A binder for this site faces a problem of mixed chemistry. Aromatic and aliphatic side chains on the target's helices lie among charged groups, bordered by loops that offer hydroxyls and backbone amides. Covering the greasy parts means displacing water, and polar groups buried along the way need new partners.

The target is ribosomal RNA large subunit methyltransferase H from Rosistilla: MKIKLVWIGRSKDKNFADLIDQYRKRLSHYCALEISELKELKAGRLSAGELMKKEADLLLRQVADQDLMVLMDERGRQLSSVELSEWIQAKMNIATPRMTLVIGGAWGVDPKVNERADWIWSLSKLTLTHDMARVFLIEQIYRAFTILRGEKYHNE

We start from a minibinder of 65 residues: MSESARGFVLLAEQPDGDSTLLLVRDRDGFLALVRVDPDGEPIAWSNVEDPEEVREAVREVLAAR

Folding the sequences together gives this model.
Amino acid sequence: MKIKLVWIGRSKDKNFADLIDQYRKRLSHYCALEISELKELKAGRLSAGELMKKEADLLLRQVADQDLMVLMDERGRQLSSVELSEWIQAKMNIATPRMTLVIGGAWGVDPKVNERADWIWSLSKLTLTHDMARVFLIEQIYRAFTILRGEKYHNE
Amino acid sequence: MSESARGFVLLAEQPDGDSTLLLVRDRDGFLALVRVDPDGEPIAWSNVEDPEEVREAVREVLAAR
Repeated sequence: MKIKLVWIGRSKDKNFADLIDQYRKRLSHYCALEISELKELKAGRLSAGELMKKEADLLLRQVADQDLMVLMDERGRQLSSVELSEWIQAKMNIATPRMTLVIGGAWGVDPKVNERADWIWSLSKLTLTHDMARVFLIEQIYRAFTILRGEKYHNE
Repeated sequence: MSESARGFVLLAEQPDGDSTLLLVRDRDGFLALVRVDPDGEPIAWSNVEDPEEVREAVREVLAAR
């Protein structure tokens, strides 16, 4: 199963950029990984609603019809690391071609993104900054793979 | 240095309104997030289940900076 991560913008903080790269490399040992960083749209004269609709079009262009699409949203379901690992294993067992995980913009996402999403996942009860959400998403998937491979990531 | 069982060290922090979000890493390279109030008290966290471990980790990482 291929994993694709999609978000809008890129880190301007070197510490977060370095952390993202460290966990990208770790995760790449377990799966084929692609990261798409979409260009931020200029707000200009656009309302928040208009910007969300334009962002939705860009995000959905990254999602193939056959993809399992996961939307990151605070209001989604939270999972333990074990539950996430079991869910990933179940999708690999049915030969899911690609899981595409999407982090929305600062204003949330247009309803059409929610309608396409196959599942809505909450990374944390915390309201995360963009940089924190990106790092944490990669690490959570990496942690799930270490559990699947029987590696010591939990206290054993 | 006296550390919690997981050996958290502070990697980054970001102010967010009246709170601060701390990014910490344990000895095995796994990340945790802790949001602290202006007094340094943890008010939310992830990737750590034990609240006492969170308080110990925050005290250690804040004292060491």

Every structure here is computed, and every change in binding is a prediction rather than a measurement.

The binder meets the target mainly through its strands and a loop, and the starting design is the current lead as we begin.

## Trial 1

Leu22Met + Ala32Val + Trp45Ala is predicted to be harmless, but no more than that. On the second strand, Met22 just grazes target Met132. Val32 makes no lasting contact, and loop position 45 brushes target Leu126 with either side chain. Binder Gln14 gains a hydrogen bond to target Asp131, while bonds to target Gln22 and Tyr23 disappear. We keep the starting design.

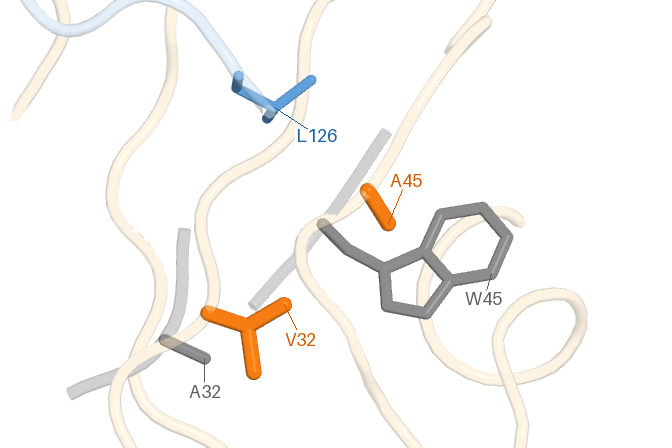
Trp45Ala and Ala32Val with target Leu126; in close-ups, old side chains are gray, new ones orange and target residues blue. Each close-up shows one of several predicted models, with close polar atoms joined by dashes; the description keeps to bonds found in a majority of the models.

## Trial 2

Glu3Asn + Leu22Met + Asp28Arg gives a predicted gain and becomes the current lead. Neither loop position, 3 or 28, holds a steady contact before or after. The hydrogen bonds shift much as in trial 1, and binder Leu21 now rests against target Leu128. Since Met22 is common to both trials, the less negative loops may matter, though direct contacts cannot show this.

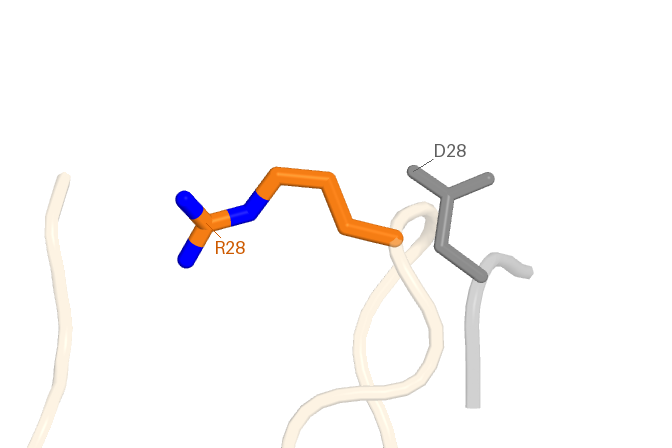
Asp28Arg, with the old binder overlaid on the new pose and no target residue near enough to draw.

## Trial 3

Gln14Arg + Arg25Leu + Asn47Asp brings a large predicted loss, and we discard it. The variant cannot be placed reliably, so we reason from the current lead. There, first-strand Gln14 lies against target Phe16 and hydrogen-bonds to Thr129 and Asp131, Asn47 touches target Phe136, and Arg25 has no steady partner. Arginine might seem to suit an aspartate, but could be too long here.

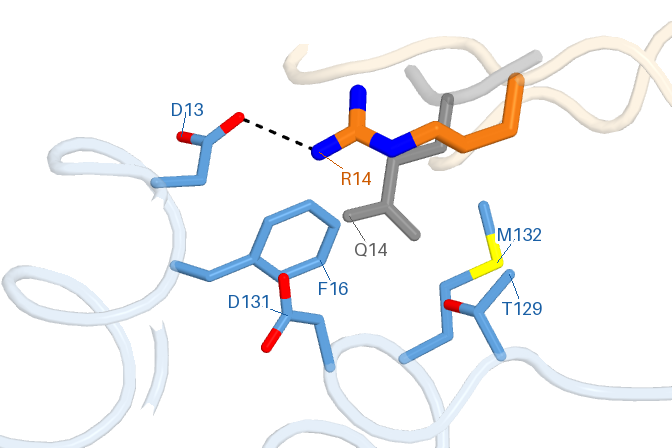
Gln14Arg with target Asp13, Phe16, Thr129, Asp131 and Met132.

## Trial 4

Ala12Leu + Gln14Leu + Phe30Arg is predicted to weaken binding sharply, again leaving no trustworthy pose. Leucine cannot make Gln14's side-chain hydrogen bonds, and it adds bulk where Ala12 already meets target Phe16. On the third strand, Phe30 lies against target Arg143, so arginine there could bring like charges together. Any of these might be responsible, and none is kept.

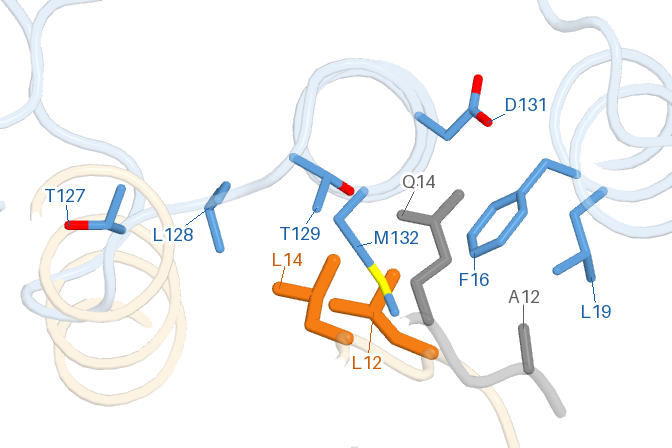
Gln14Leu and Ala12Leu overlaid on the earlier pose, with target residues including Phe16, Thr129 and Asp131.

## Trial 5

Leu11Phe + Asp16Ser + Leu21His + Gly29Asp is predicted to be very harmful, and its placement is uncertain. In the current lead, which stays, Leu11 covers target Leu19 and bonds through its backbone to Asn15, while Leu21 sits on target Leu128 and Met132. A polar histidine plausibly suits that greasy patch poorly. Asp16 only skims target Thr127, and Gly29 has no steady contact.

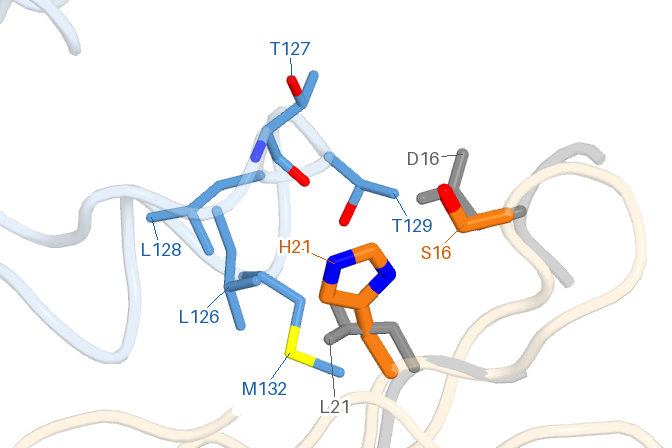
Leu21His and Asp16Ser with target Leu126, Thr127, Leu128, Thr129 and Met132.

## Trial 6

Ile43Thr + Trp45Ala is predicted to strengthen binding, and both changes go forward. Fourth-strand position 43 stays clear of the target, and position 45 gives up its faint touch on target Leu126. Nearby, binder Asn47 gains a hydrogen bond to the backbone of target Leu123. Removing the indole may let the loop settle, although Trp45Ala brought no net benefit in trial 1's combination.

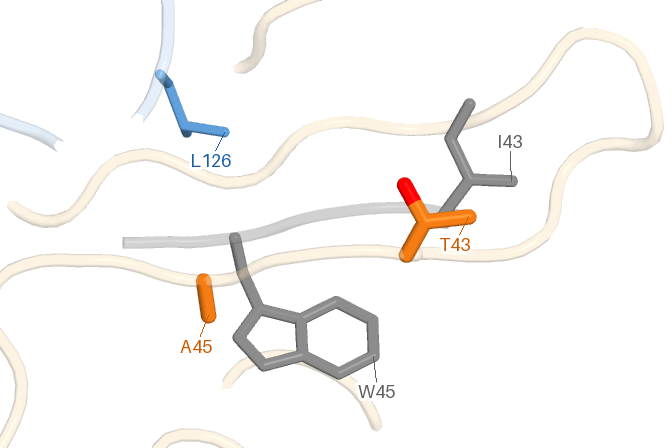
Trp45Ala and Ile43Thr with target Leu126.

## Trial 7

With Arg28Asp + Arg35Glu we get a predicted loss, so the current lead stands. Asp28 makes a glancing contact with target Tyr153, where arginine had none, and third-strand position 35 brushes target Leu126 with either charge. Binder Asn47 loses its bond to target Leu123. We cannot yet separate the two charge reversals.

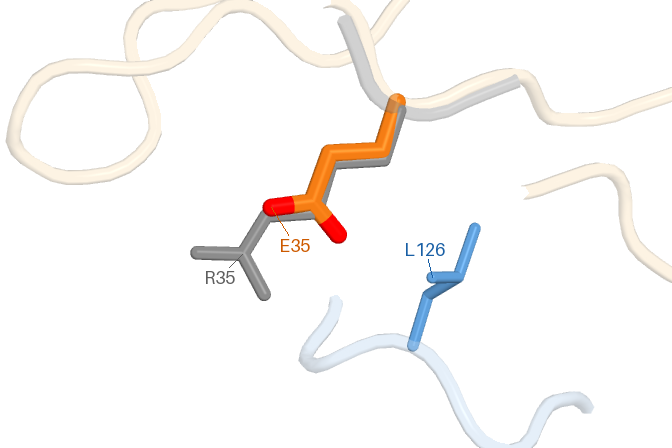
Arg35Glu with target Leu126.

## Trial 8

Arg28Lys + Arg35Phe is predicted to weaken binding greatly and is dropped. Lysine keeps the charge at 28 and, like arginine, finds no steady partner. Phe35 loses the light touch on target Leu126, and binder Asn47 again loses its bond to target Leu123. These modest shifts do not explain so large an effect.

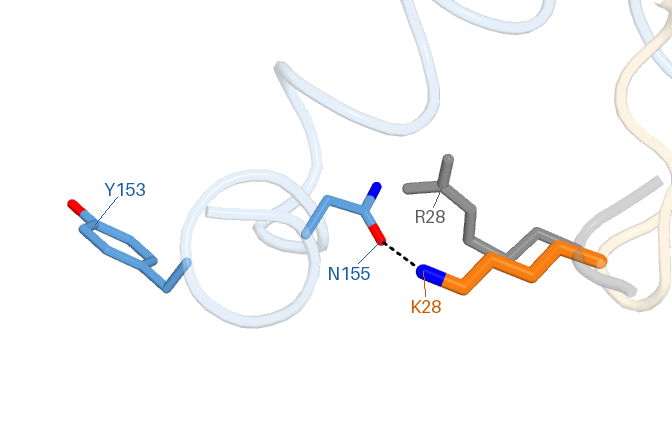
Arg28Lys with target Tyr153 and Asn155.

## Trial 9

Phe8Tyr + Val9Thr + Ser46Pro is predicted to be helpful, giving us a new current lead. Positions 8 and 9 remain out of contact. Proline keeps position 46 against target Leu126 but gives up serine's hydrogen bond to target Ser124, and binder Asn47 leaves target Phe136. The contacts offer no explanation; perhaps proline's ring stiffens the loop in a useful shape.

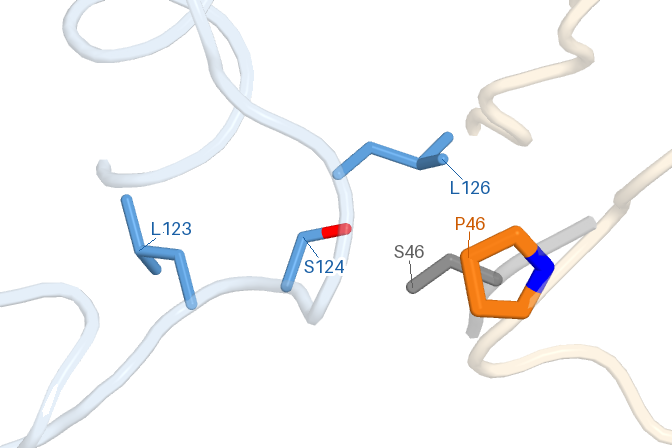
Ser46Pro with target Leu123, Ser124 and Leu126.

## Trial 10

Pro15Arg + Ser19Ala + Arg35Glu + Ala44Leu yields a predicted gain, and we carry all four forward. Arg15 grazes target Thr129, Ala19 stays out of contact, and positions 35 and 44 meet target Leu126 much as before. Elsewhere, binder Leu33, Thr43 and Ala45 gain packing on target Met132, Leu126 and Phe136 respectively, though Leu31, Pro46 and Asn47 each lose a contact.

Removing proline may regularize the first strand. Notice also that Glu35 is acceptable in this company, which points some suspicion at Asp28 in trial 7.

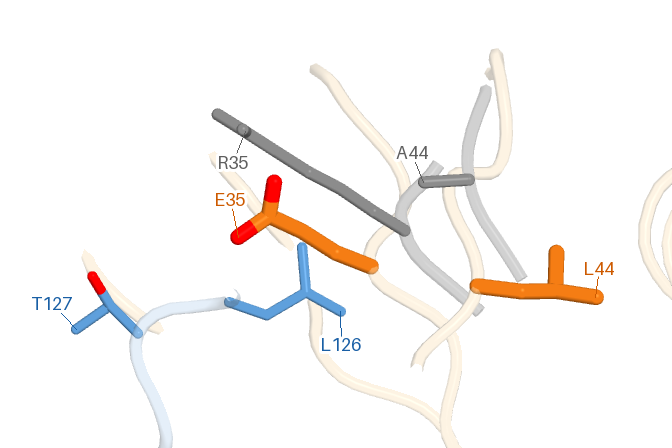
Arg35Glu and Ala44Leu with target Leu126 and Thr127.

## Trial 11

For Met22Phe + Leu31Ala + Asn47Asp the result is a heavy predicted loss, and we set it aside. Phe22 loses a slight contact with target Met132. Third-strand Ala31 touches target Phe136 and keeps the backbone bond to Glu139, but loses leucine's contacts with Tyr23 and Arg143.

Asp47 holds on to target Ser80 and Ser81 but loses asparagine's bonds to Leu79, Gln140 and Arg143. An amide both donates and accepts hydrogen bonds, whereas a carboxylate only accepts, which may contribute here and in trial 3.

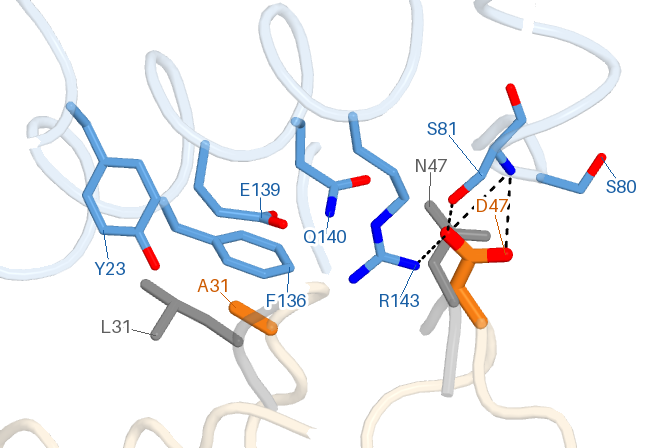
Asn47Asp and Leu31Ala with target residues including Tyr23, Ser81, Glu139, Gln140 and Arg143.

## Trial 12

Ala12Leu + Leu21Ser + Phe30Asn is predicted to be very harmful and goes no further. Leu12 reaches more of the target, adding Asn15 and Leu19 to Phe16. However, Ser21 largely abandons target Leu128, Thr129 and Met132, and Asn30 trades target Tyr142, Arg143 and Thr146 for Tyr153. Backbone bonds from binder Leu11 and Leu31 also vanish. Lost hydrophobic cover probably matters, and Leu12 may push the strand away.

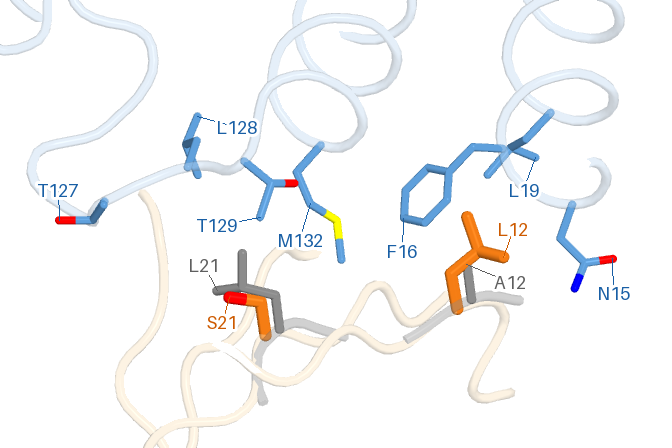
Ala12Leu and Leu21Ser with target residues including Phe16, Leu19, Leu128 and Met132.

## Trial 13

Glu13Phe + Met22Ile + Leu33Tyr produces a large predicted loss with no dependable pose, so the current lead remains. There, Glu13 and Met22 touch the target only lightly, while third-strand Leu33 nestles among target Leu128, Met132 and Phe136. Tyrosine could crowd that patch and bury an unpaired hydroxyl, though it is not tested alone.

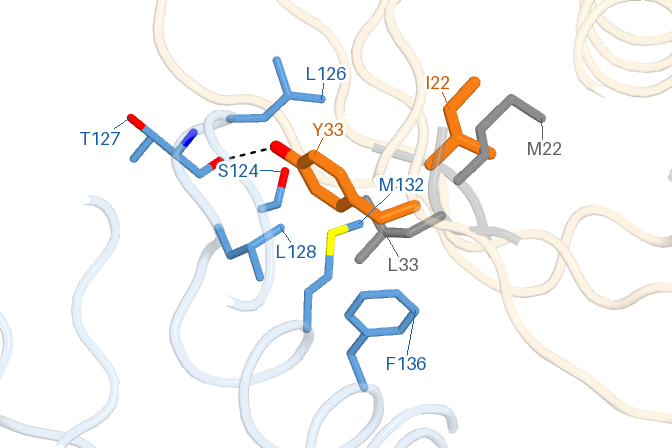
Leu33Tyr and Met22Ile with target residues including Leu128, Met132 and Phe136.

## Trial 14

Asp16Ala + Val24Phe is predicted to strengthen binding and takes over as the current lead. Alanine loosens position 16's contact with target Thr129 and skims Thr127, perhaps sparing the cost of stripping water from a carboxylate. Position 24 stays off the interface. Binder Glu49 gains a salt bridge to target Arg143, Leu31 regains target Phe136, and Pro46 meets target Leu123, while binder Leu23 leaves target Val135.

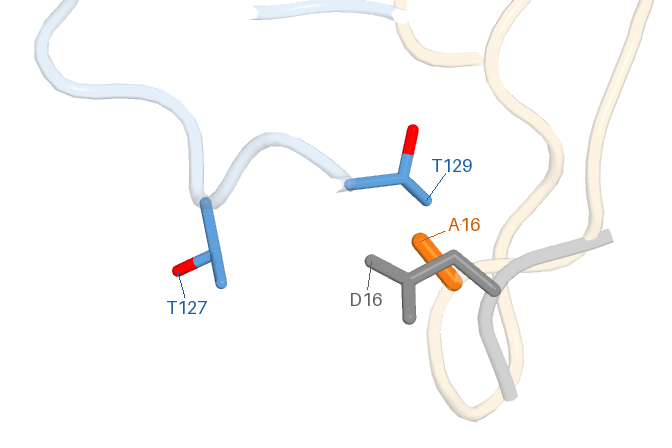
Asp16Ala with target Thr127 and Thr129.

## Trial 15

Ala32Val + Val54Ala + Glu56Ala is predicted to be helpful, and we adopt it. None of these positions contacts the target steadily, before or after. Binder Phe30 shifts from target Tyr142 to Tyr153, and hydrogen bonds to target Gln22 and Tyr23 are lost. The benefit may lie within the fold, since valine suits a strand and alanine suits the helix carrying 54 and 56.

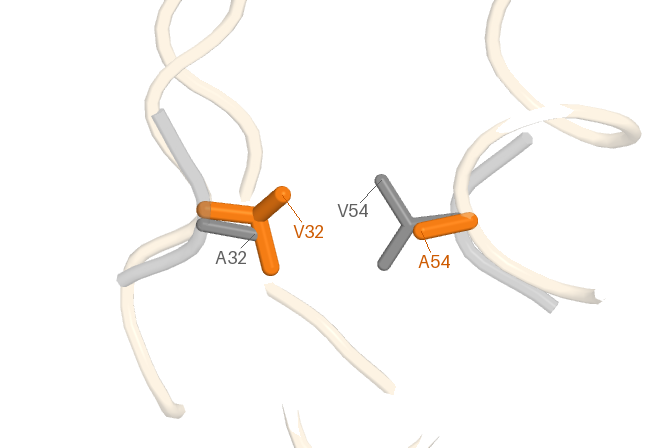
Ala32Val and Val54Ala, with no target residue near enough to draw.

## Trial 16

Gln14His + Leu33Arg + Thr43Leu is predicted to weaken binding severely, leaving no reliable pose, and is rejected. Histidine may miss Gln14's bonds to target Thr129 and Asp131. Arginine would put a charge where Leu33 meets target Leu128, Met132 and Phe136, and leucine enlarges the side chain already touching target Leu126. The blame cannot be divided.

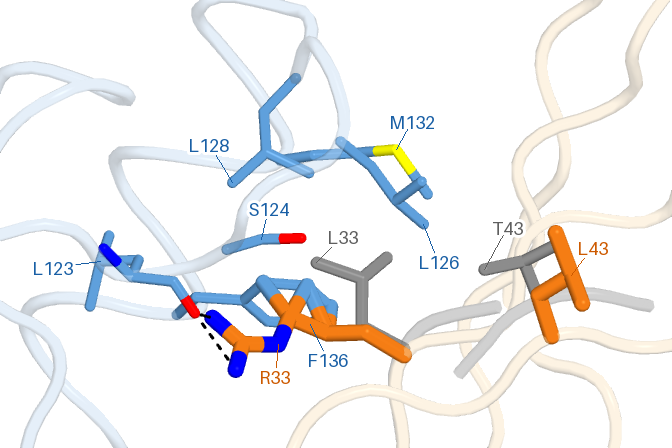
Leu33Arg and Thr43Leu with target residues including Leu126, Leu128, Met132 and Phe136.

## Trial 17

Ala19Ser + Arg28Asp + Leu44Ala + Ala45Trp restores four starting residues, at a large predicted loss. Ser19 makes no contact, Asp28 meets target His154 instead of skimming Tyr153 and Asn155, and Ala44 rests on target Leu126. Trp45 loses alanine's contact with target Phe136, suggesting that the indole does not fit there. Binder Leu11 and Leu31 also lose backbone bonds. We keep the current lead.

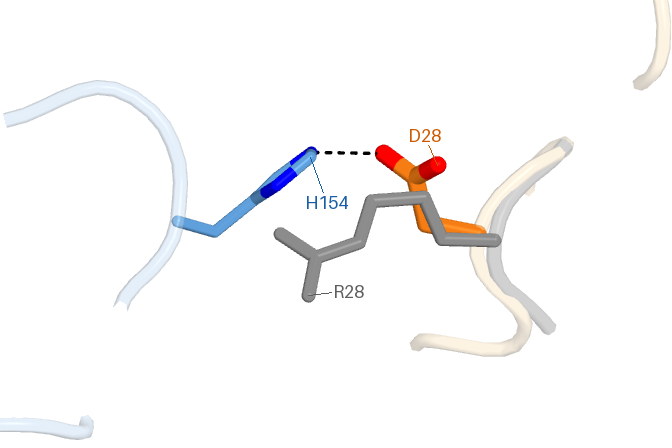
Arg28Asp with target His154.

## What this target wants

The best design overall comes from trial 15, with a confidently modelled interface and a large predicted gain over the start: MSNSARGYTLLAEQRAGDATLMLFRDRRGFLVLVEVDPDGEPTLAPNVEDPEEARAAVREVLAAR

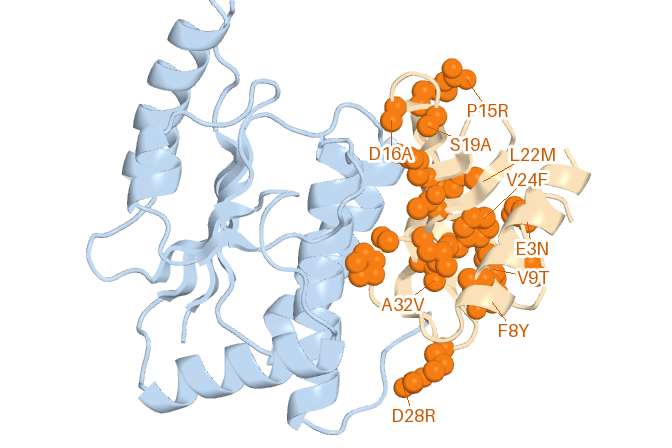
The final complex, with the target pale blue, the binder pale orange and side chains that differ from the start as orange spheres.

The predictions favor preserving a hydrophobic center. Binder Leu21, Leu23 and Leu33 together cover target Leu128, Met132 and Phe136. On one flank, binder Leu11 and the small Ala12 meet target Leu19 and Phe16. On the other, binder Leu31 lies on target Tyr23 and Phe136, and Phe30 on target Arg143 and Tyr153.

They also favor neutral amides at the polar edges: binder Gln14 for target Thr129 and Asp131, and binder Asn47 for target Leu79, Ser81 and Gln140. Backbone bonds from binder Leu11 to target Asn15, and from binder Leu31 to target Glu139 and Arg143, complete the arrangement. Around these, the favored designs carry compact Thr43, Ala45 and Pro46, with arginine at 28.

What the predictions disfavor is polar or charged replacement at binder positions 21, 30 and 33, loss of either amide, extra bulk at 12 or 45, and trimming Leu31. Since changes always come in groups, these remain inferences about single residues. The predicted gains come from adjusting the rim and the fold while leaving the central side chains in place.